A binder for this site faced a mixed chemical problem: exposed β-strands offered methionines and isoleucines to be covered, while the surrounding loops placed tryptophans beside charged groups that are costly to take out of water. The target was a glyoxalase from Balneolaceae, possibly one domain of a larger protein.

Target sequence: MSVKRIVPNIESETPQKSIAFYEEFIGLKIAMDMDWIITFISERNPTSQISVIRHDGSDVPHPDVSIEVDNVDQMFAKAKKQNIKIVYPITDEPWGVRRFFVSDPNGKIINILSHLE

The starting minibinder had 75 residues, with an opening loop and three helices.

Starting sequence: KIRIKGGLDESQILNLFDQFASGARRWGKKLGKTEEEIEERFAEFYDLLEEAAADPAVARIVEAKRRRYRRYRRQ

Predicted complex (target, then binder):
Amino acid sequence: MSVKRIVPNIESETPQKSIAFYEEFIGLKIAMDMDWIITFISERNPTSQISVIRHDGSDVPHPDVSIEVDNVDQMFAKAKKQNIKIVYPITDEPWGVRRFFVSDPNGKIINILSHLE
Amino acid sequence: KIRIKGGLDESQILNLFDQFASGARRWGKKLGKTEEEIEERFAEFYDLLEEAAADPAVARIVEAKRRRYRRYRRQ
């Protein structure tokens, strides 16, 4: 059981305003840019990444952090055993990700996921 | 307009795909797009990801994701 990737998701009403900060000040590069999300990565260490995402106004909170693990089912069983607050049920998403969301002790929404083969 | 950096490895492709796919339909609907327009956006994204792949093996991963998505849409 291991964590493979951690992605902070920064909520912004205007993601494009973040470009100068993350490219010029921090030194990241844009990996993907579209209207509602920009993904910044380190070219030398590509697993170091941040997304900046516009809030869509939905009642379901957007995940603050996405954590990819090698066995999401093992994590889900552990979450149930430890009475971790599950805020989005474990789901096979049509785009080939199996995920669930939990609330951490700080009230942050954590997306725990694995890619399906 | 979607822009994607070239030379992406498998891990980067999977991450970008998850980020796009988790929000693209919701945002399309919120912006008043038709179902046809949303599907065209997905097709464009798959094409761009395939072009961004570092090598043919990584490009095959994009093709597998496209095939999985088409199966889902036919249900």

All structures and outcomes here were model-based predictions, and none was tested experimentally. Each step mutated the template, meaning the best binder so far. Mutated residues always belong to the binder, and the partners they touch belong to the target.

The first step was p.Leu16Phe + p.Lys30Met + p.Phe45Leu. Leu16, in helix 1, had rested on target Ala31, Met32 and Thr39, Lys30 had hydrogen-bonded to the Asp56 backbone, and Phe45, in helix 2, had touched Met32. Predicted affinity worsened, and the template stayed. Phe16 traded Ala31 and Thr39 for Met34, which Leu45 also reached. Met30 found no steady partner, plausibly because methionine cannot replace lysine's hydrogen-bond donor.

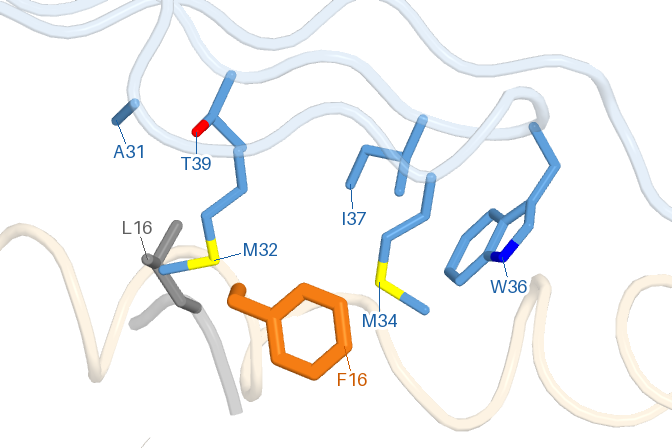
p.Leu16Phe near target Ala31, Met32, Met34 and Thr39, with the old side chain gray, the new one orange and target residues blue. Dashes in these pictures mark polar contacts in a single prediction; only those that persist from model to model count as bonds in the text.

Next came p.Lys5Arg + p.Phe17Met + p.Ala24Leu. Lys5, in the opening loop, had paired backbones with target Ala31 and touched Glu43; Phe17 had leaned on Trp95, and Ala24 had grazed Trp36. The computed effect was unfavorable for binding, so the set was dropped. Arg5 kept the pairing and formed a salt bridge with Glu43, but Met17 and Leu24 only brushed the target. Lost aromatic packing on Trp95 may have outweighed the gain.

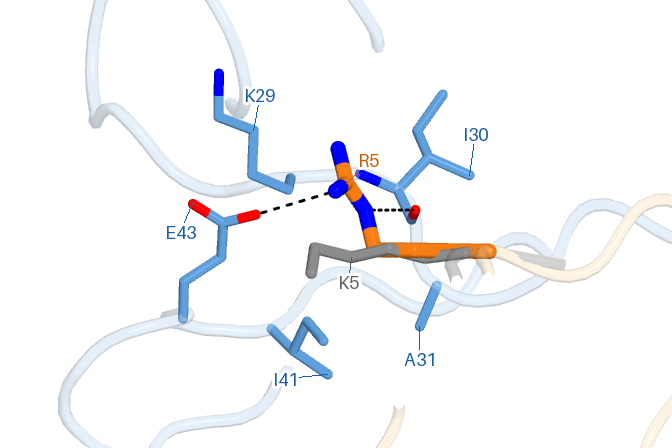
p.Lys5Arg beside target Lys29, Ala31 and Glu43.

In p.Gln12Leu + p.Gln19Trp + p.Ser22Met, three polar residues of helix 1 changed. Gln12 had touched target Pro46, Gln19 had contacted Ile37 and hydrogen-bonded to Thr39, and Ser22 had met Trp95. Predicted binding went down sharply, and the template stood. No reliable placement emerged, so crowding by the larger side chains was only a conjecture.

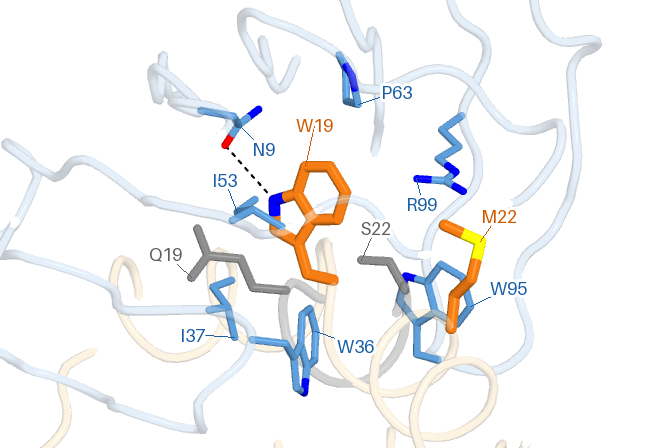
p.Gln19Trp and p.Ser22Met among target Asn9, Ile37, Ile53 and Trp95.

The step p.Lys1Met + p.Ser22Phe + p.Trp27Tyr replaced a lysine skimming target Asp33 to Asp35, the serine at Trp95, and a tryptophan covering Trp36 and Arg54 to Asp56. With these present, the modelled hold loosened greatly, and they were discarded. Met1 remained peripheral, Phe22 reached Ile53, His62 and Pro63, and Tyr27 hydrogen-bonded to Arg54 but left His55. Both bulky replacements of Ser22 had now accompanied large losses, suggesting limited room.

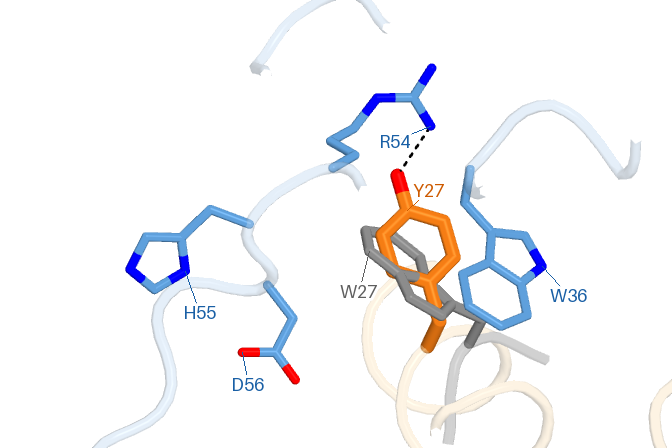
p.Trp27Tyr against target Trp36, Arg54, His55 and Asp56.

Then came p.Lys1Tyr + p.Leu14Gly + p.Ala24Glu. Lys1 and Ala24 had made only glancing contacts, while Leu14 had rested on target His115. Carrying these, the binder was predicted to attach about as firmly, and the template was unchanged. Tyr1 hydrogen-bonded to Asp33 and Glu24 to Trp36, perhaps offsetting weaker packing on His115 and Met34.

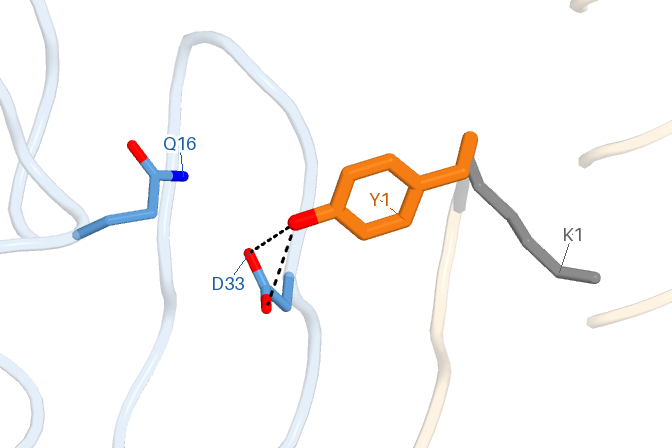
p.Lys1Tyr with target Gln16 and Asp33.

In p.Ile4Val + p.Phe20Leu + p.Tyr72Trp, Ile4 had brushed target Ala31 and Met32, Phe20 had covered Met34, and Tyr72, in helix 3, had lain on Pro94. Expected affinity worsened, and the set was left behind. All three replacements kept those partners, and Leu20 added Trp95, so the contacts did not explain the decline.

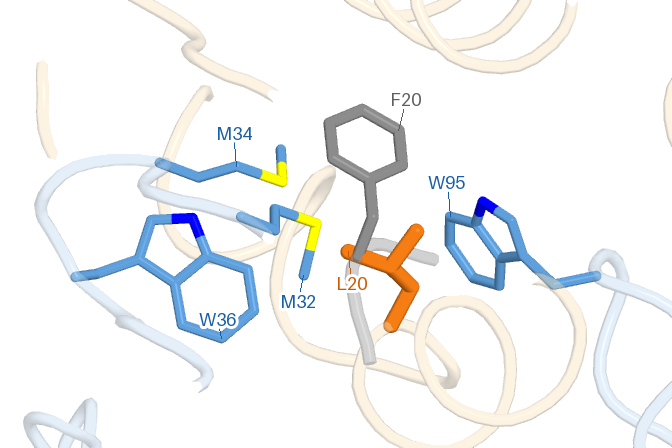
p.Phe20Leu among target Met32, Met34, Trp36 and Trp95.

The set p.Leu16Phe + p.Asp18Glu + p.Ala21Leu lay within helix 1. Leu16 had sat on the strands around target Met32, Asp18 had hydrogen-bonded to Trp95 and touched Val97, and Ala21 had met Trp95. The predicted effect was strongly unfavorable, and the template remained. Phe16 and Leu21 kept the old partners, whereas Glu18 moved to Asn111 and Leu113. Its extra methylene may have carried the carboxylate away from Trp95.

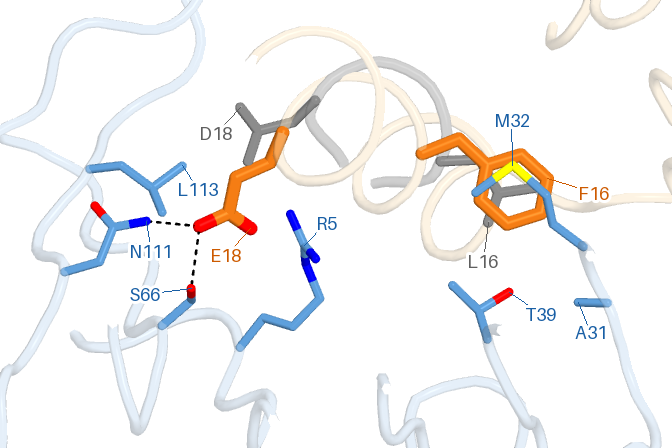
p.Asp18Glu and p.Leu16Phe with target Met32, Thr39, Asn111 and Leu113.

Next was p.Lys1Ser + p.Trp27Gln + p.Arg41Tyr. Lys1 had skimmed target Asp33 to Asp35, Trp27 had covered Trp36 and Arg54 to Asp56, and Arg41, in helix 2, had lacked a steady partner. Predicted binding went up, and this became the template. Ser1 hardly touched Asp33, Gln27 hydrogen-bonded to the Arg54 backbone, and Tyr41 lay on Met34 while hydrogen-bonding to Trp36. An amide plausibly suited the polar loop, and a phenol could serve both an oily and a polar partner, though neither was tried alone.

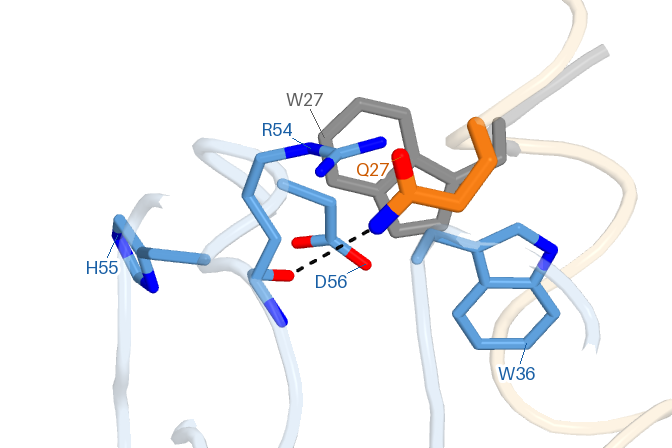
p.Trp27Gln beside target Trp36, Arg54, His55 and Asp56.

The step p.Ala21Met + p.Gly23His + p.Ala24Gly + p.Tyr72Trp followed. Ala21 had touched target Trp95, Gly23 and Ala24 had grazed Trp36, and Tyr72 had rested on Pro94. With these present, the computed hold tightened, giving a new template. Met21, Gly24 and Trp72 kept the old partners, while His23 nestled against Trp36 and Ile53 and hydrogen-bonded to Asp56. A polar ring filling space left by glycine was the likeliest contributor. Trp72 had also appeared in a losing set, so its value was uncertain.

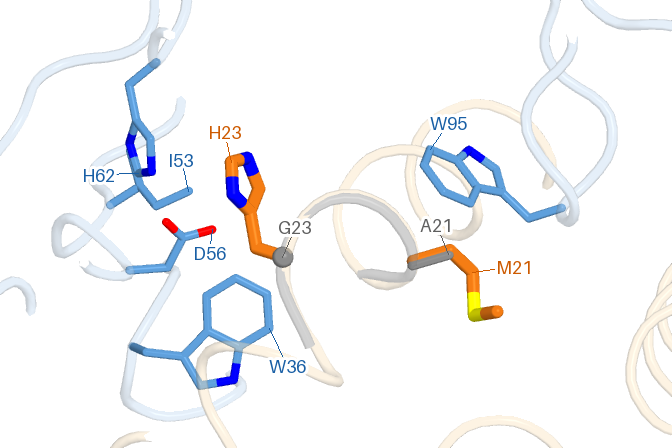
p.Gly23His and p.Ala21Met with target Trp36, Ile53, Asp56 and Trp95.

In p.Ile2Gly + p.Asp18Phe + p.Tyr41Asn, Ile2 and Tyr41 had shared target Met34, and Asp18 and Tyr41 had hydrogen-bonded to Trp95 and Trp36, respectively. Carrying these, the binder was predicted to attach far less firmly, and they were rejected. Gly2 barely reached Met34, Asn41 disengaged, and Phe18 lay on Ser66 and Leu113. Giving up packing and hydrogen bonds together probably explained the loss.

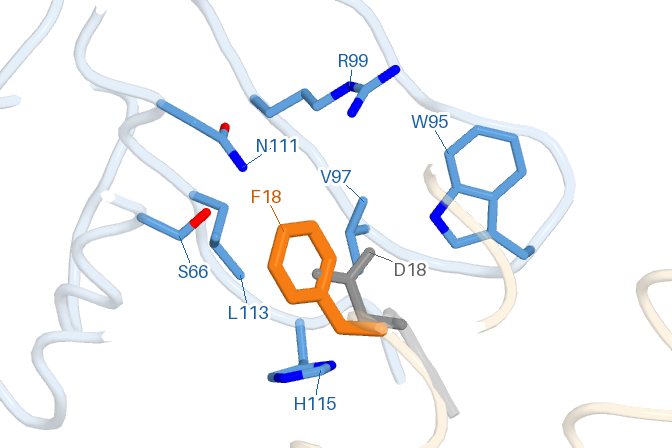
p.Asp18Phe near target Ser66, Trp95 and Leu113.

Then came p.Leu14Met + p.Leu16Trp + p.Arg68Asn. Leu14 had touched target His115, Leu16 had met Met32 and Thr39, and Arg68, in helix 3, had rested on Gly96. Modelled affinity worsened greatly, leaving the template in place. Met14 added Arg5, Trp16 added Ala31, and Asn68 reached Leu116 and Glu117. However, binder Phe17 left Trp95 and His23 lost its bond to Asp56, suggesting that added bulk disturbed helix 1.

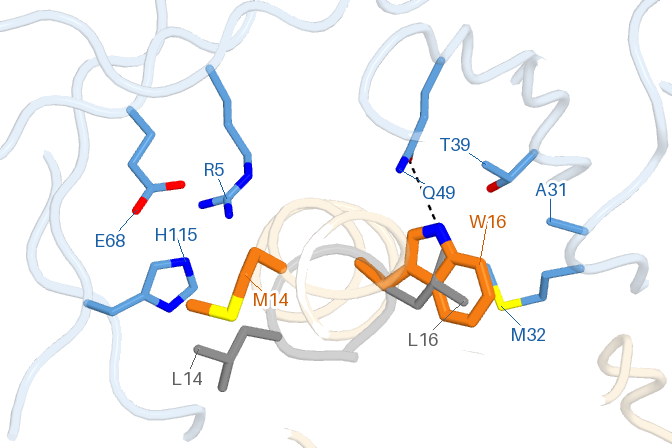
p.Leu16Trp and p.Leu14Met with target Arg5, Met32, Thr39 and His115.

In p.Arg3Thr + p.Leu14Asn + p.Phe45Leu, Arg3 had paired backbones with target Asp33, Leu14 had lain on His115, and Phe45 had by now settled on Met34. The computed effect was strongly unfavorable, and the set was abandoned. Thr3 and Asn14 kept their partners, but Leu45 scarcely reached Met34, and binder Phe17, Gln19 and Gln27 lost contacts. A smaller residue at 45 may have supported the interface less well.

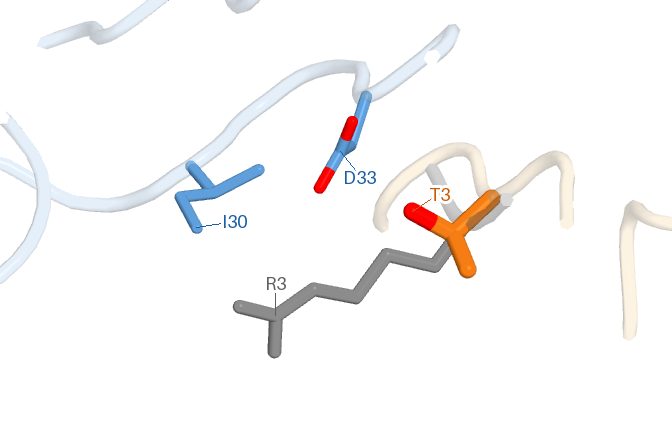
p.Arg3Thr beside target Ile30 and Asp33.

The next step was p.Ser1Thr + p.Ile4Phe + p.Met21Glu + p.Gln27Val. Ser1 and Ile4 had brushed the target strand, Met21 had touched Trp95, and Gln27 had bonded to the Arg54 backbone. Predicted binding went down steeply, and the template stood. No trustworthy pose was obtained; placing a charge against Trp95 and removing the amide at 27 were possible causes.

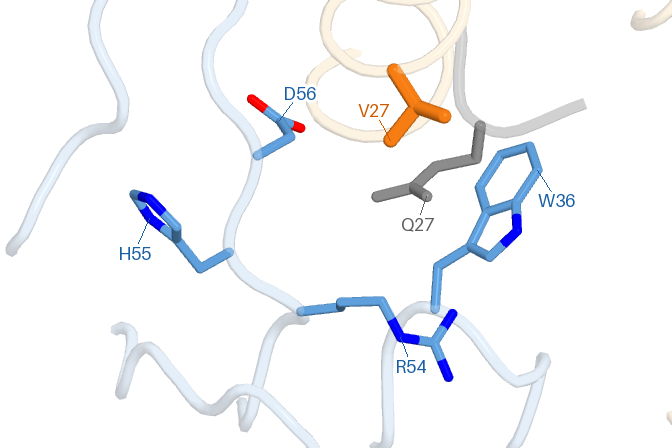
p.Gln27Val with target Trp36, Arg54 and Asp56.

In p.Asn15Tyr + p.Phe20Thr + p.Tyr41Phe + p.Lys65Arg, Asn15 had hydrogen-bonded to target Gln49, Phe20 and Tyr41 had each engaged Met34 and Trp36, and Lys65 had skimmed Trp95, Gly96 and Leu116. With these present, the expected hold loosened, so none was kept. Arg65 bonded to the backbone of those residues, but Tyr15 lost the Gln49 bond, and Thr20 and Phe41 both left Trp36. Removing the ring at 20 and the hydroxyl at 41 may have been costly.

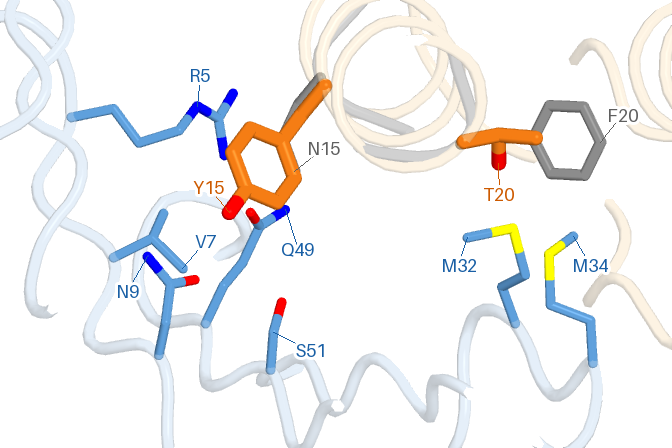
p.Asn15Tyr and p.Phe20Thr near target Arg5, Val7, Met34 and Gln49.

The set p.Gln12Tyr + p.Phe45Gly + p.Arg68Ile replaced residues touching target Pro46, Met34 and Gly96, respectively. Carrying it, the binder was modelled as attaching much less firmly, and the template stayed. The pose shifted: Tyr12 spread over Ala31, Thr39, Ile41 and Gln49, Ile68 added Leu116, and Gly45 lost contact. Glycine, which also destabilizes helices, may have removed a structural support.

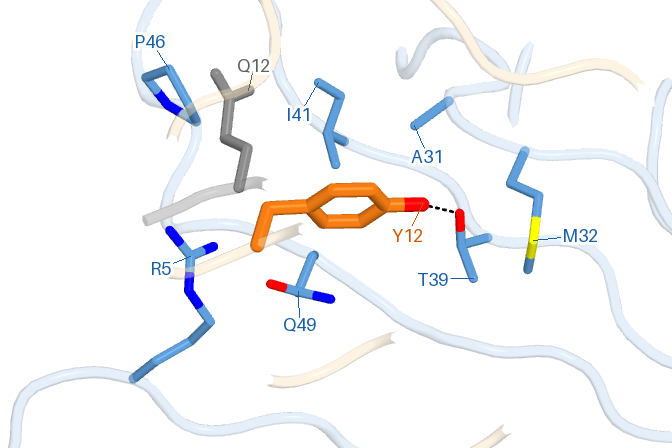
p.Gln12Tyr among target Ala31, Thr39, Ile41, Pro46 and Gln49.

In p.Ile2Lys + p.Lys5Arg + p.His23Val, Ile2 had covered target Met34, Lys5 had already been salt-bridged to Glu43, and His23 had engaged Trp36, Ile53 and Asp56. Predicted affinity worsened, and the mutations were dropped. Lys2 gained a salt bridge to Asp35 and Arg5 kept that to Glu43, but Val23 retained only Ile53. An exposed ion pair probably could not repay the loss of histidine's packing and hydrogen bond.

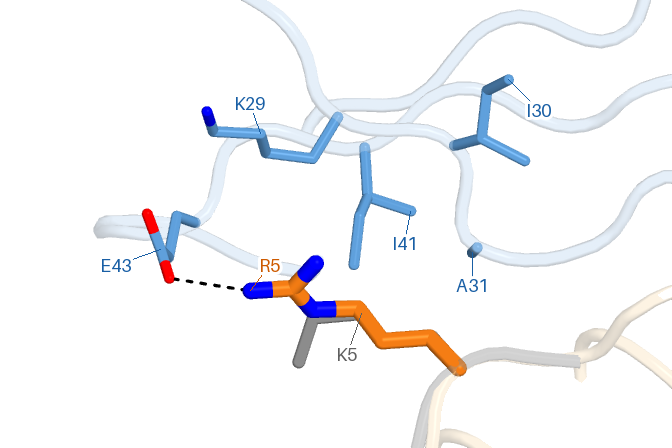
p.Lys5Arg alongside target Lys29, Ala31 and Glu43.

Next came p.Leu16Ala + p.Phe20Trp + p.Arg26Gly. Leu16 had touched target Met32 and Thr39, Phe20 had spanned Met34 and Trp36, and Arg26 had lain along Asp56 and Ser58. The computed effect was strongly unfavorable, and the template remained. Ala16 kept only Met32, Trp20 only Met34, and Gly26 nothing steady. Positions 16 and 20 seemed to need a close fit, since larger and smaller residues alike had accompanied losses.

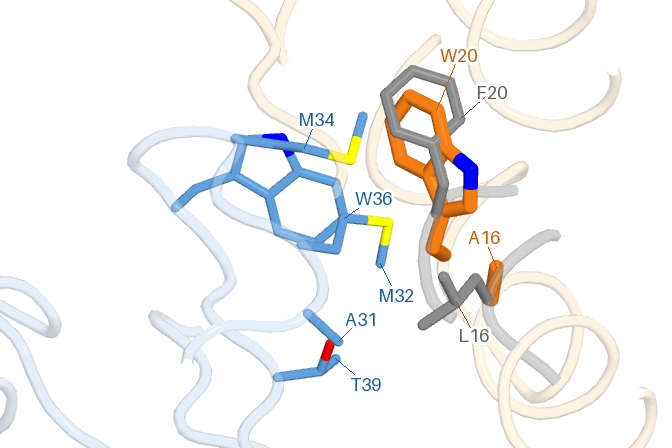
p.Phe20Trp and p.Leu16Ala with target Met32, Met34, Trp36 and Thr39.

In p.Asp9Thr + p.Lys30Arg + p.Ala64Arg, neither Asp9, in the opening loop, nor Ala64, in helix 3, had held a steady partner, while Lys30 had touched target Asp56 and bonded to the His55 backbone. Predicted binding went up, and this became the template. Thr9 settled on Pro46, Arg30 stayed by Asp56 without the backbone bond, and Arg64 made no lasting contact. Binder Ser22 gained a hydrogen bond to Arg99. The new contacts may have helped, but they explained the gain only partly.

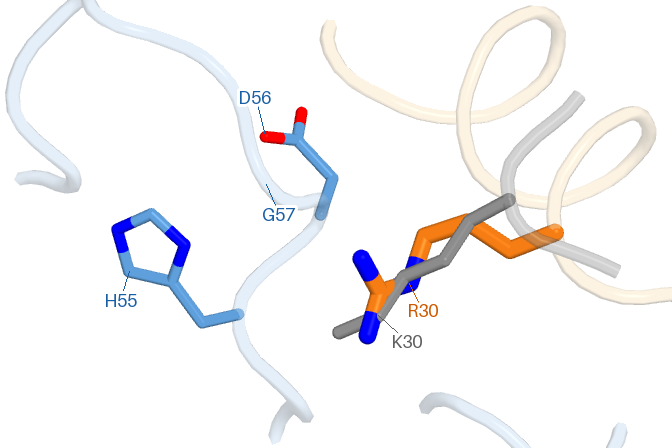
p.Lys30Arg near target His55, Asp56 and Gly57.

That template was the best design overall, with a confidently modelled interface and far better predicted binding than the start. It carried p.Lys1Ser + p.Asp9Thr + p.Ala21Met + p.Gly23His + p.Ala24Gly + p.Trp27Gln + p.Lys30Arg + p.Arg41Tyr + p.Ala64Arg + p.Tyr72Trp.

Final sequence: SIRIKGGLTESQILNLFDQFMSHGRRQGKRLGKTEEEIEEYFAEFYDLLEEAAADPAVARIVERKRRRYRRWRRQ

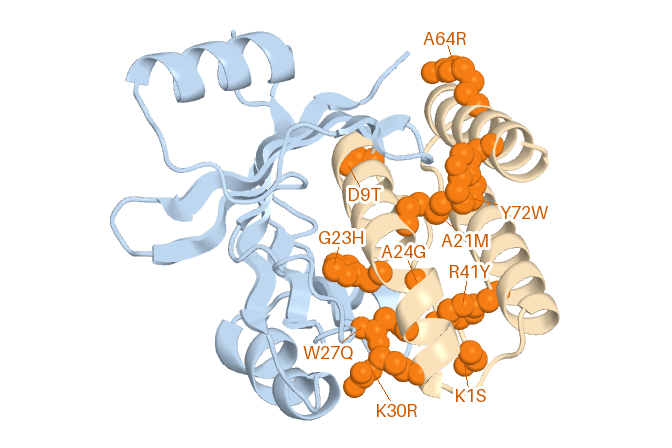
The whole final complex, with the target pale blue, the binder pale orange and side chains that differ from the start as orange spheres.

Because mutations came in groups, the lessons for single positions remained inferences. The predictions favored a binder whose Arg3 and Lys5 paired backbones with target Asp33 and Ala31, and whose helix 1 carried most of the interface. They favored fitted hydrophobic side chains: Leu16 on target Met32, Phe20 and Phe45 on Met34, and Phe17 and Met21 on Trp95. Around target Trp36 and the Arg54 to Ser58 loop, they favored residues able both to pack and to hydrogen-bond, namely His23, Gln27 and Tyr41, with positive side chains at binder positions 26 and 30 near Asp56. Binder Gln12, Asn15, Asp18, Gln19 and Ser22 supplied further polar contacts. The predictions argued against bulky replacements at those polar positions, resizing Leu16 or Phe20, shrinking Phe45, and trading established contacts for new ones at the rim.